Biochemist: The target is tRNA 2-thiouridine synthesizing protein D from Idiomarina: MAKLTLIVQSSASNQKRSIDALTFAKNAIKQGHEITCLFFYRQAVDHAVAQTPAENETLIQQWSDFKNQSGTPLVVCHTVAERIGIDEFHPSFQATGLTALSKAIATSDRTLQF

The starting design is a 64-residue minibinder: NPKRPEFEGMNDNGEFVSLEEVAKAEGLDMDKFYALIEKALNDEPLSEEDHALFEELYEKIFGQ

Computed backbone of the complex, before any changes:
């Protein structure tokens, strides 16, 4: 068992990178690994917009299902979200700062950025 | 000595690469980045300077 921090930084419109991260996360859980933090940074904070664009609805539902099934929190960078004008968050996501990310990295064996 | 976490990033081909190898090739000092991580592990708060340094190093490591 390994402890992992996963960082998603590509926009939800880059669905391939988001799906790669989701697939990795699902496989990590199946292999008995722990995901300490699943952090959406930079452009990826757009995953957490309150009203999901139609083109992203399937992707965001898949992330929501993963959260509900695995119990893994989906975390967005609060500072970046504020900078790009996200006022309300999709119910499946929660906001935090880089201090929380830094602590998650420190307690993880591996940190993987997508 | 505390064990440093492995830090990997996905390249354009979908392959994970070691960020220490990338930082070394670009002359970036990963020791400063790991020092910030160690502060967080010891429950030390990150100052505004620490936060800005984290963002700067993150950008250079993963950047563009």
């Amino acid at each position: 068992m390994a402890k992992l921090t996963l960082i998603v930084q590509s926009s939800a419109s880059n669905q391939k990178r988001s799906i790669d991260a989701l697939t990795f996360a699902k496989n990590a859980i199946k292999q008995g690994h722990e995901i300490t933090c699943l952090f959406f940074y930079r452009q990826a904070v757009d995953h957490a917009v309150a009203q999901t664009p139609a083109e992203n609805e399937t992707l965001i539902q898949q992330w929501s299902d993963f959260k509900n099934q695995s119990g893994t929190p989906l975390v967005v960078c609060h500072t970046v979200a504020e900078r790009i004008g996200i006022d309300e968050f999709h119910p499946s996501f929660q906001a935090t700062g880089l201090t929380a990310l830094s602590k998650a990295i420190a307690t993880s064996d591996r940190t993987l950025q997508f | 000595n505390p064990k440093r976490p492995e830090f990997e990033g996905m390249n354009d081909n979908g392959e994970f690469v070691s960020l220490e190898e990338v930082a070394k090739a670009e002359g970036l000092d990963m020791d400063k980045f790991y020092a910030l991580i160690e502060k967080a592990l010891n429950d030390e708060p990150l100052s505004e300077e620490d936060h800005a340094l984290f963002e700067e190093l993150y950008e250079k490591i993963f950047g563009q």

How does it sit?

Structural biologist: All the structures and outcomes here come from computed models judged at the interface, not from measurements. The binder's first strand pairs with the target's backbone at Asp109, Thr111 and Gln113. Its second helix rests on the target helix bearing Ser102 and Ile105, and its third reaches target Leu98, Tyr41 and Arg42. Each variant is compared with the parent sequence, the best design so far.

Biochemist: Binder Leu46 touches target Thr99, and binder Phe62 touches target Gln113. Is binding diminished in the L46D, F62V variant?

Structural biologist: No, it is predicted to be undiminished. The new aspartate hydrogen-bonds to Thr99 and the valine still meets Gln113, which may suffice. Only improvements carry forward, so the parent stays.

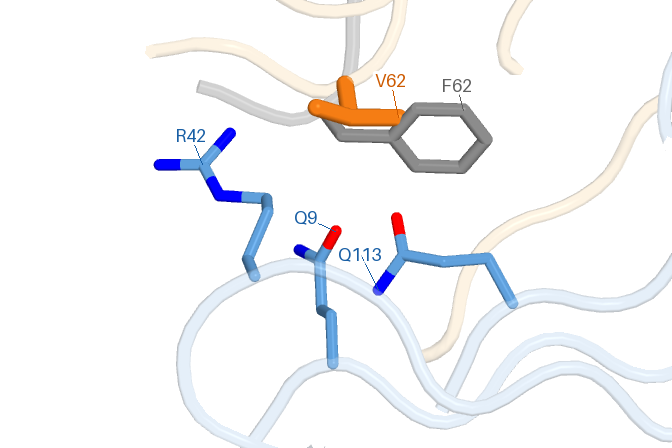
F62V beside target Gln9, Arg42 and Gln113, with the old side chain gray, the new orange and target residues blue. Only one of the repeated predictions is pictured each time, with dashes for its possible hydrogen bonds; the discussion ignores those that don't recur across predictions.

Biochemist: Binder Glu8 forms a salt bridge with target Arg110, while binder Met10 lies against target Arg17 and Phe114. Is the E8W, M10W variant going to bind worse?

Structural biologist: No, about equally, by prediction. That bridge and position 10's backbone hydrogen bond disappear, but position 8 stays paired and both tryptophans find packing, perhaps compensating.

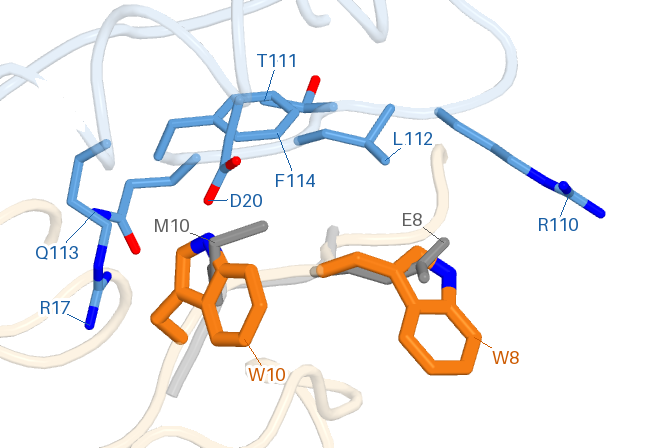
E8W and M10W near target Arg17, Arg110, Leu112 and Phe114.

Biochemist: Binder Glu6 also bridges to target Arg110. Is binding better after E6Y, or not?

Structural biologist: Not better; the prediction is unchanged. Tyrosine keeps the backbone bonds and leans on Arg110, so packing can apparently replace charge pairing.

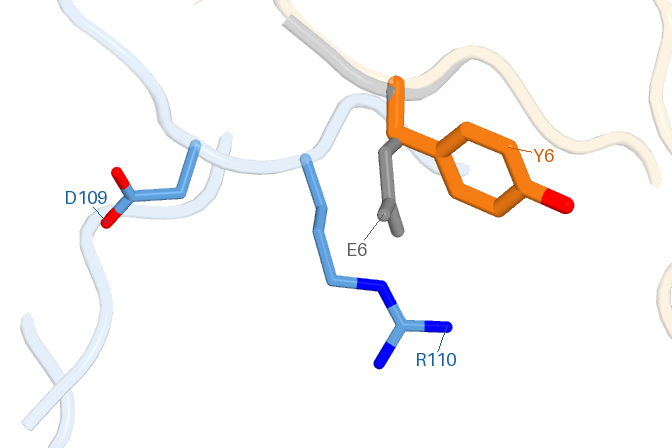
E6Y beside target Asp109 and Arg110.

Biochemist: Binder Phe54 contacts target Leu98 and Leu101; binder Tyr58 contacts target Ile7, Gln9, Tyr41 and Arg42. Is the F54M, Y58S version a better binder than the parent sequence?

Structural biologist: No, it's predicted to be poorer, with no reliable placement on the target. Losing two aromatic rings plausibly costs packing, though I can't separate the mutations.

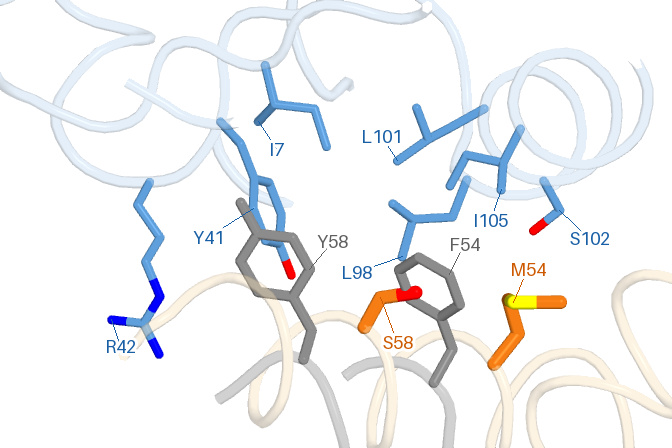
Y58S and F54M near target Tyr41, Arg42, Leu98 and Leu101.

Biochemist: On the binder's third helix, Glu55 and Phe62 meet target Leu98 and Gln113, respectively. Is the E55K, F62H variant a weaker or stronger partner?

Structural biologist: Weaker, it appears from the model. The pose is too uncertain to show whether the charge reversal or the more polar ring is responsible.

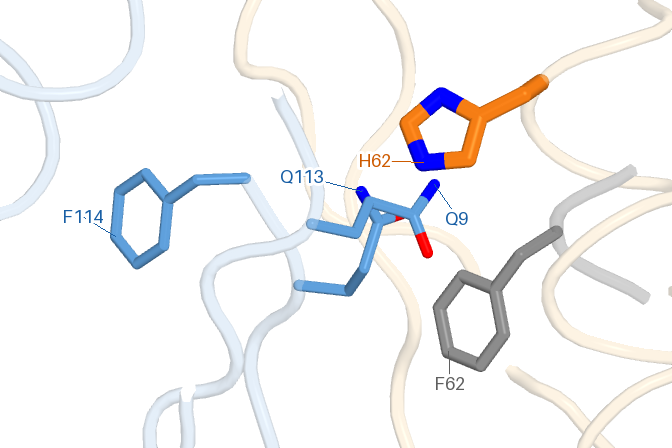
F62H laid onto the parent's pose, near target Gln9, Gln113 and Phe114.

Biochemist: Binder Pro5, in a loop, grazes target Ile105, Ser108 and Asp109. What is the expected effect of P5N?

Structural biologist: Essentially none is expected. Asparagine finds no lasting contact, suggesting the proline contributes little here.

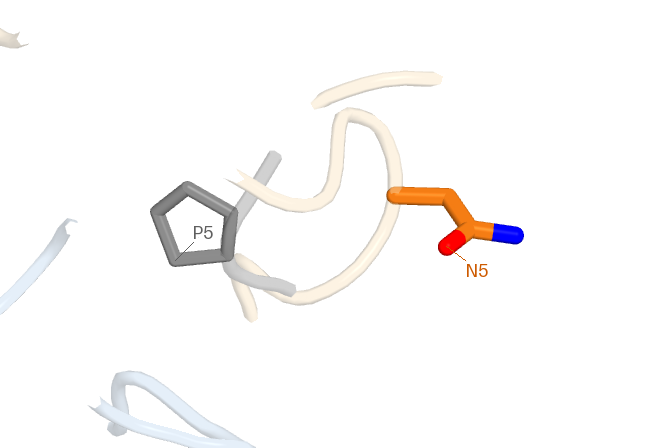
P5N with the old binder laid onto the new pose and no target residue close enough to draw.

Biochemist: Binder Glu59 pairs with target Arg42. Is binding diminished by E59D?

Structural biologist: No, computed binding holds. The shorter acid keeps the salt bridge, which probably explains it, although binder Asp12 loses its bridge to target Arg17.

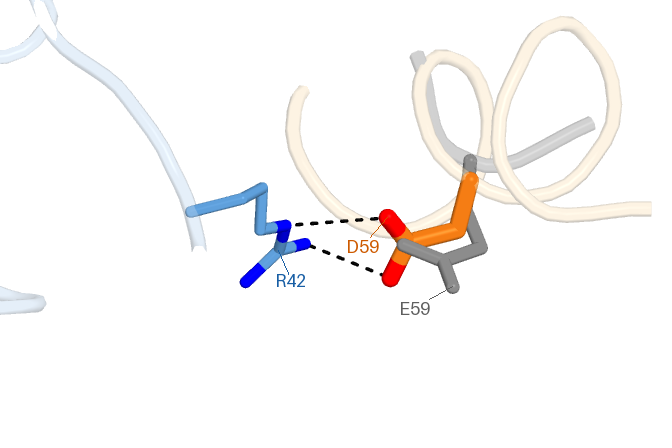
E59D beside target Arg42.

Biochemist: Binder Glu8, Leu46 and Tyr58 contact target Arg110, Thr99 and the Tyr41 patch, respectively. Is E8L, L46F, Y58H going to bind worse?

Structural biologist: No, about equally in the model. Leucine keeps the strand pairing without the salt bridge, phenylalanine brushes target Ser102, and histidine rests against target Tyr41 and Leu101. A ring at 58 may preserve enough packing.

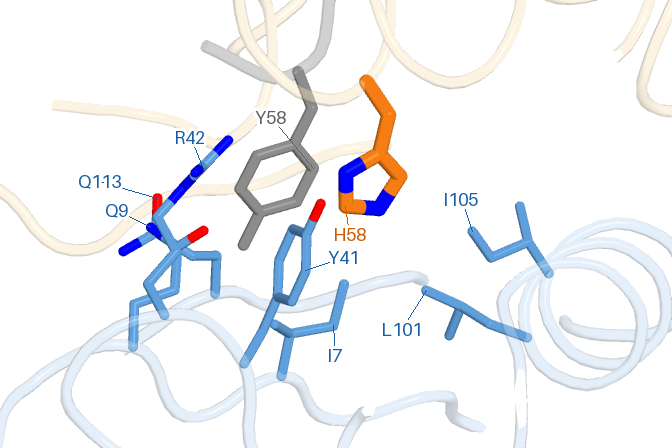
Y58H near target Gln9, Tyr41, Arg42 and Leu101.

Biochemist: Binder Phe16 nestles against target Phe24, Leu112 and Phe114, and binder Tyr58 against that Tyr41 patch. Is binding better after F16Y with Y58E, or not?

Structural biologist: Not. It's predicted to be far worse, without a trustworthy pose. Adding a hydroxyl and a charge at largely nonpolar contacts could be costly, but neither is tested alone.

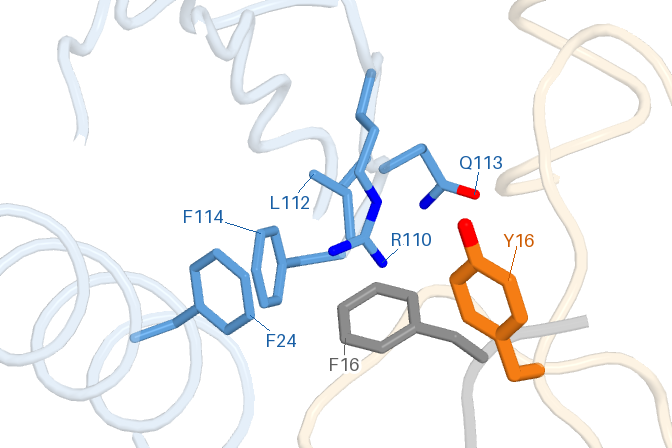
F16Y laid onto the parent's pose, near target Phe24, Leu112 and Phe114.

Biochemist: Binder Asp43 makes a salt bridge from a loop to target Lys103. Is the D43H version a better binder than the parent sequence?

Structural biologist: No, they're modelled as on par. Histidine hardly reaches the lysine, so that bridge seems dispensable.

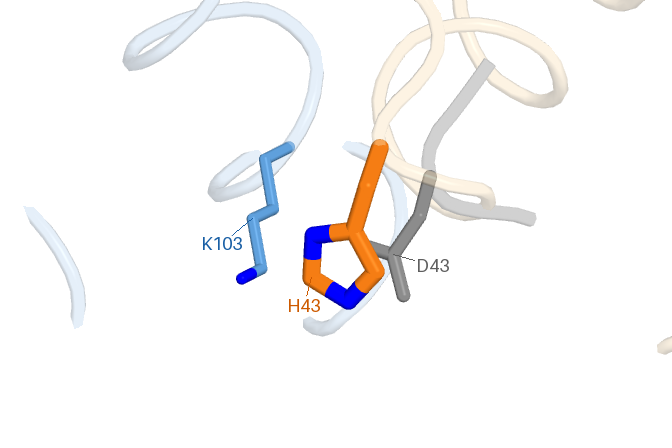
D43H beside target Lys103.

Biochemist: Binder Pro5 and Gly9 skim target Ile105 and Gln113, respectively, while binder Ala40 sits against target Ser102 and Lys103. Is P5Y, G9M, A40W a weaker or stronger partner?

Structural biologist: Far weaker, the prediction suggests. All three add bulk, so crowding is plausible, but there is no dependable pose to locate it.

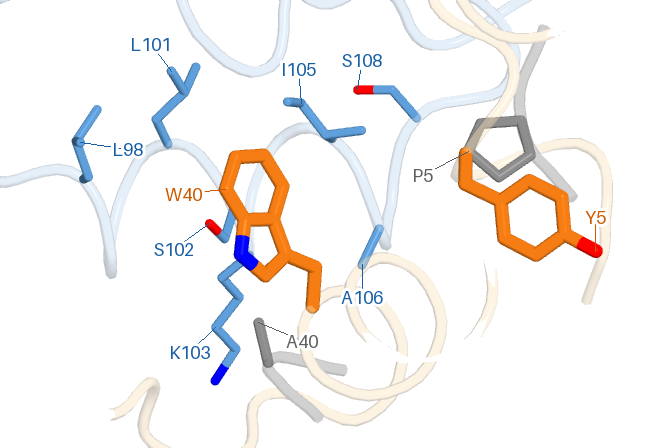
A40W and P5Y laid onto the parent's pose, near target Ser102, Lys103 and Ile105.

Biochemist: Binder Phe7, on the pairing strand, presses on target Ile105 and Thr111. What is the expected effect of F7L?

Structural biologist: It is expected to enhance binding greatly, and this becomes the parent sequence. Leucine touches those residues only lightly, and binder Phe54 trades target Leu101 for Ser102. A smaller side chain may let the binder settle better, though the contacts alone don't explain so large a gain.

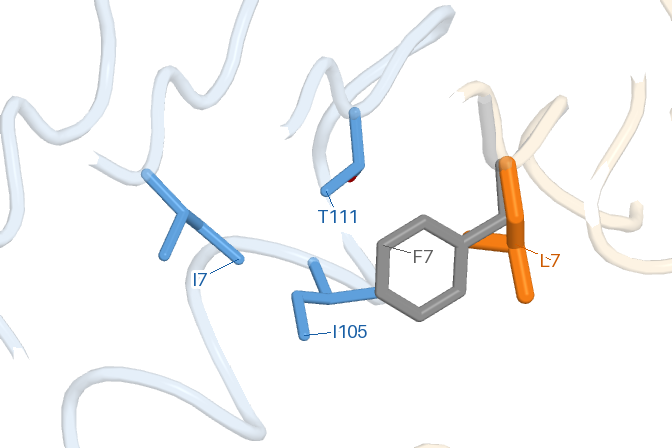
F7L near target Ile7, Ile105 and Thr111.

Biochemist: Binder Glu8 still bridges to target Arg110. Is binding diminished in the E8Q variant?

Structural biologist: No, predicted binding is undiminished. Glutamine hydrogen-bonds to Arg110 and keeps the backbone pairing, again suggesting the charge is optional.

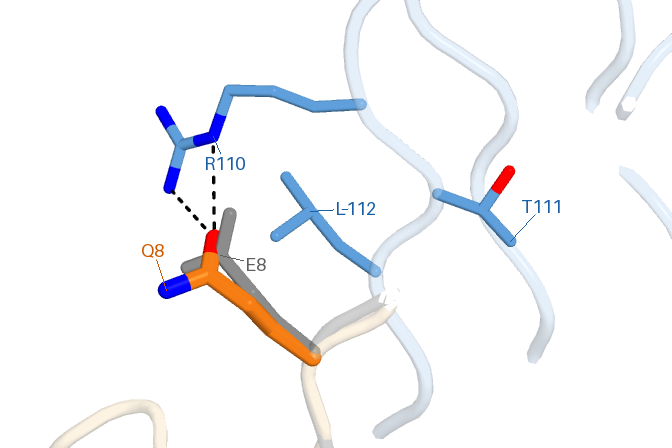
E8Q beside target Arg110, Thr111 and Leu112.

Biochemist: In the binder, Pro2 has no stable contact, Glu6 now lies against target Arg110, and Leu46 grazes target Thr99 and Ser102. Is P2F, E6I, L46F going to bind worse?

Structural biologist: No, better by prediction, and all three join the parent sequence. Binder Phe2 reaches target Ala106, Ile6 keeps the backbone bonds and Arg110 contact, and Phe46 settles on target Ser102. Added nonpolar packing probably helps, but no single mutation can take the credit.

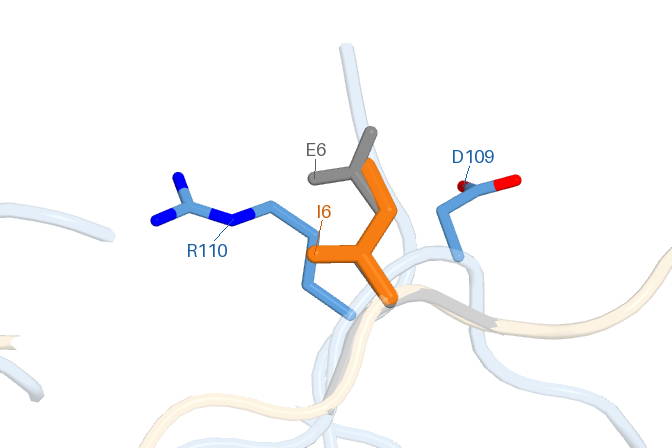
E6I beside target Asp109 and Arg110.

Biochemist: Binder Leu7 lightly touches target Ile105 and Thr111. Is binding better after L7Y, or not?

Structural biologist: Not. It's computed to be far worse, although tyrosine contacts Thr111 and hydrogen-bonds to target Gln113. Contacts along the binder's third helix rearrange. Taken with phenylalanine, this suggests an aromatic ring is too bulky here.

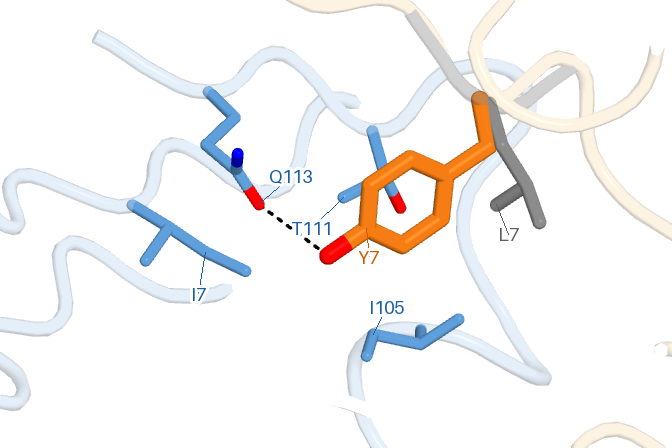
L7Y near target Ile105, Thr111 and Gln113.

Biochemist: Binder Ile37 covers target Ser102, Ile105 and Ala106, and binder Phe54 also meets Ser102. Is the I37L, F54L version a better binder than the parent sequence?

Structural biologist: Yes, it's predicted to be better, and both mutations are kept. Binder Leu37 retains Ser102 and Ile105, while binder Leu54 lies against target Leu98 and Thr99. Together the leucines may fit this target helix more comfortably.

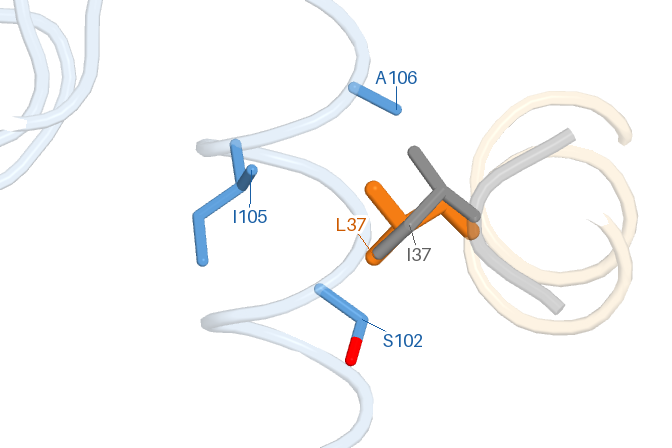
I37L beside target Ser102, Ile105 and Ala106.

Biochemist: Binder Lys3 and Asp12 just reach target Ala106 and Arg17, respectively, and binder Leu37 rests on target Ser102 and Ile105. Is K3R, D12Y, L37G a weaker or stronger partner?

Structural biologist: Far weaker, the model indicates. Tyrosine leans on Arg17, but neither the new arginine nor the glycine holds a contact. Glycine removes packing and tends to destabilize helices, making it my suspect, though it isn't tested alone.

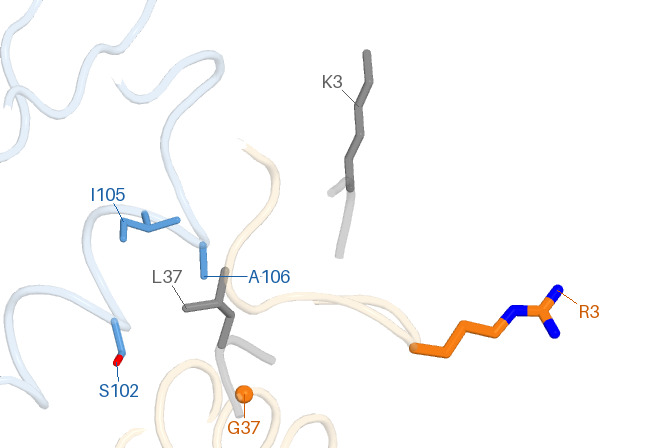
L37G and K3R near target Ser102, Ile105 and Ala106.

Biochemist: Which design is best overall?

Structural biologist: The one carrying P2F, E6I, F7L, I37L, L46F and F54L, with a confidently modelled interface and far better predicted binding than the start: NFKRPILEGMNDNGEFVSLEEVAKAEGLDMDKFYALLEKALNDEPFSEEDHALLEELYEKIFGQ

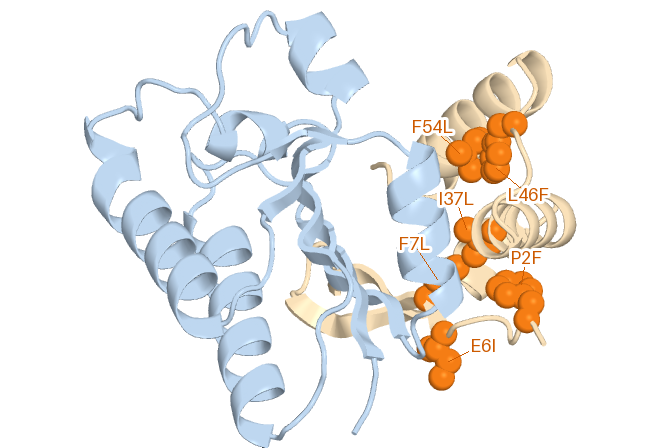
The final complex, target pale blue and binder pale orange, with side chains that differ from the start as orange spheres.

Biochemist: What does this target want from a binder?

Structural biologist: The predictions favor backbone pairing through binder positions 6, 8 and 10, where side chains can vary, and leucine at 7, the clearest single gain. Against the target helix from Leu98 to Ala106, they favor nonpolar packing: binder Phe2, Leu37, Phe46 and Leu54, each supported only in combination. The salt bridges from binder positions 6, 8 and 43 each look optional.

They disfavor aromatic rings at 7. More tentatively, since these mutations come in groups, they favor keeping binder Phe16, small residues at 9 and 40, a ring at 58 and a nonpolar residue at 62, while avoiding glycine at 37, lysine at 55, and serine or glutamate at 58.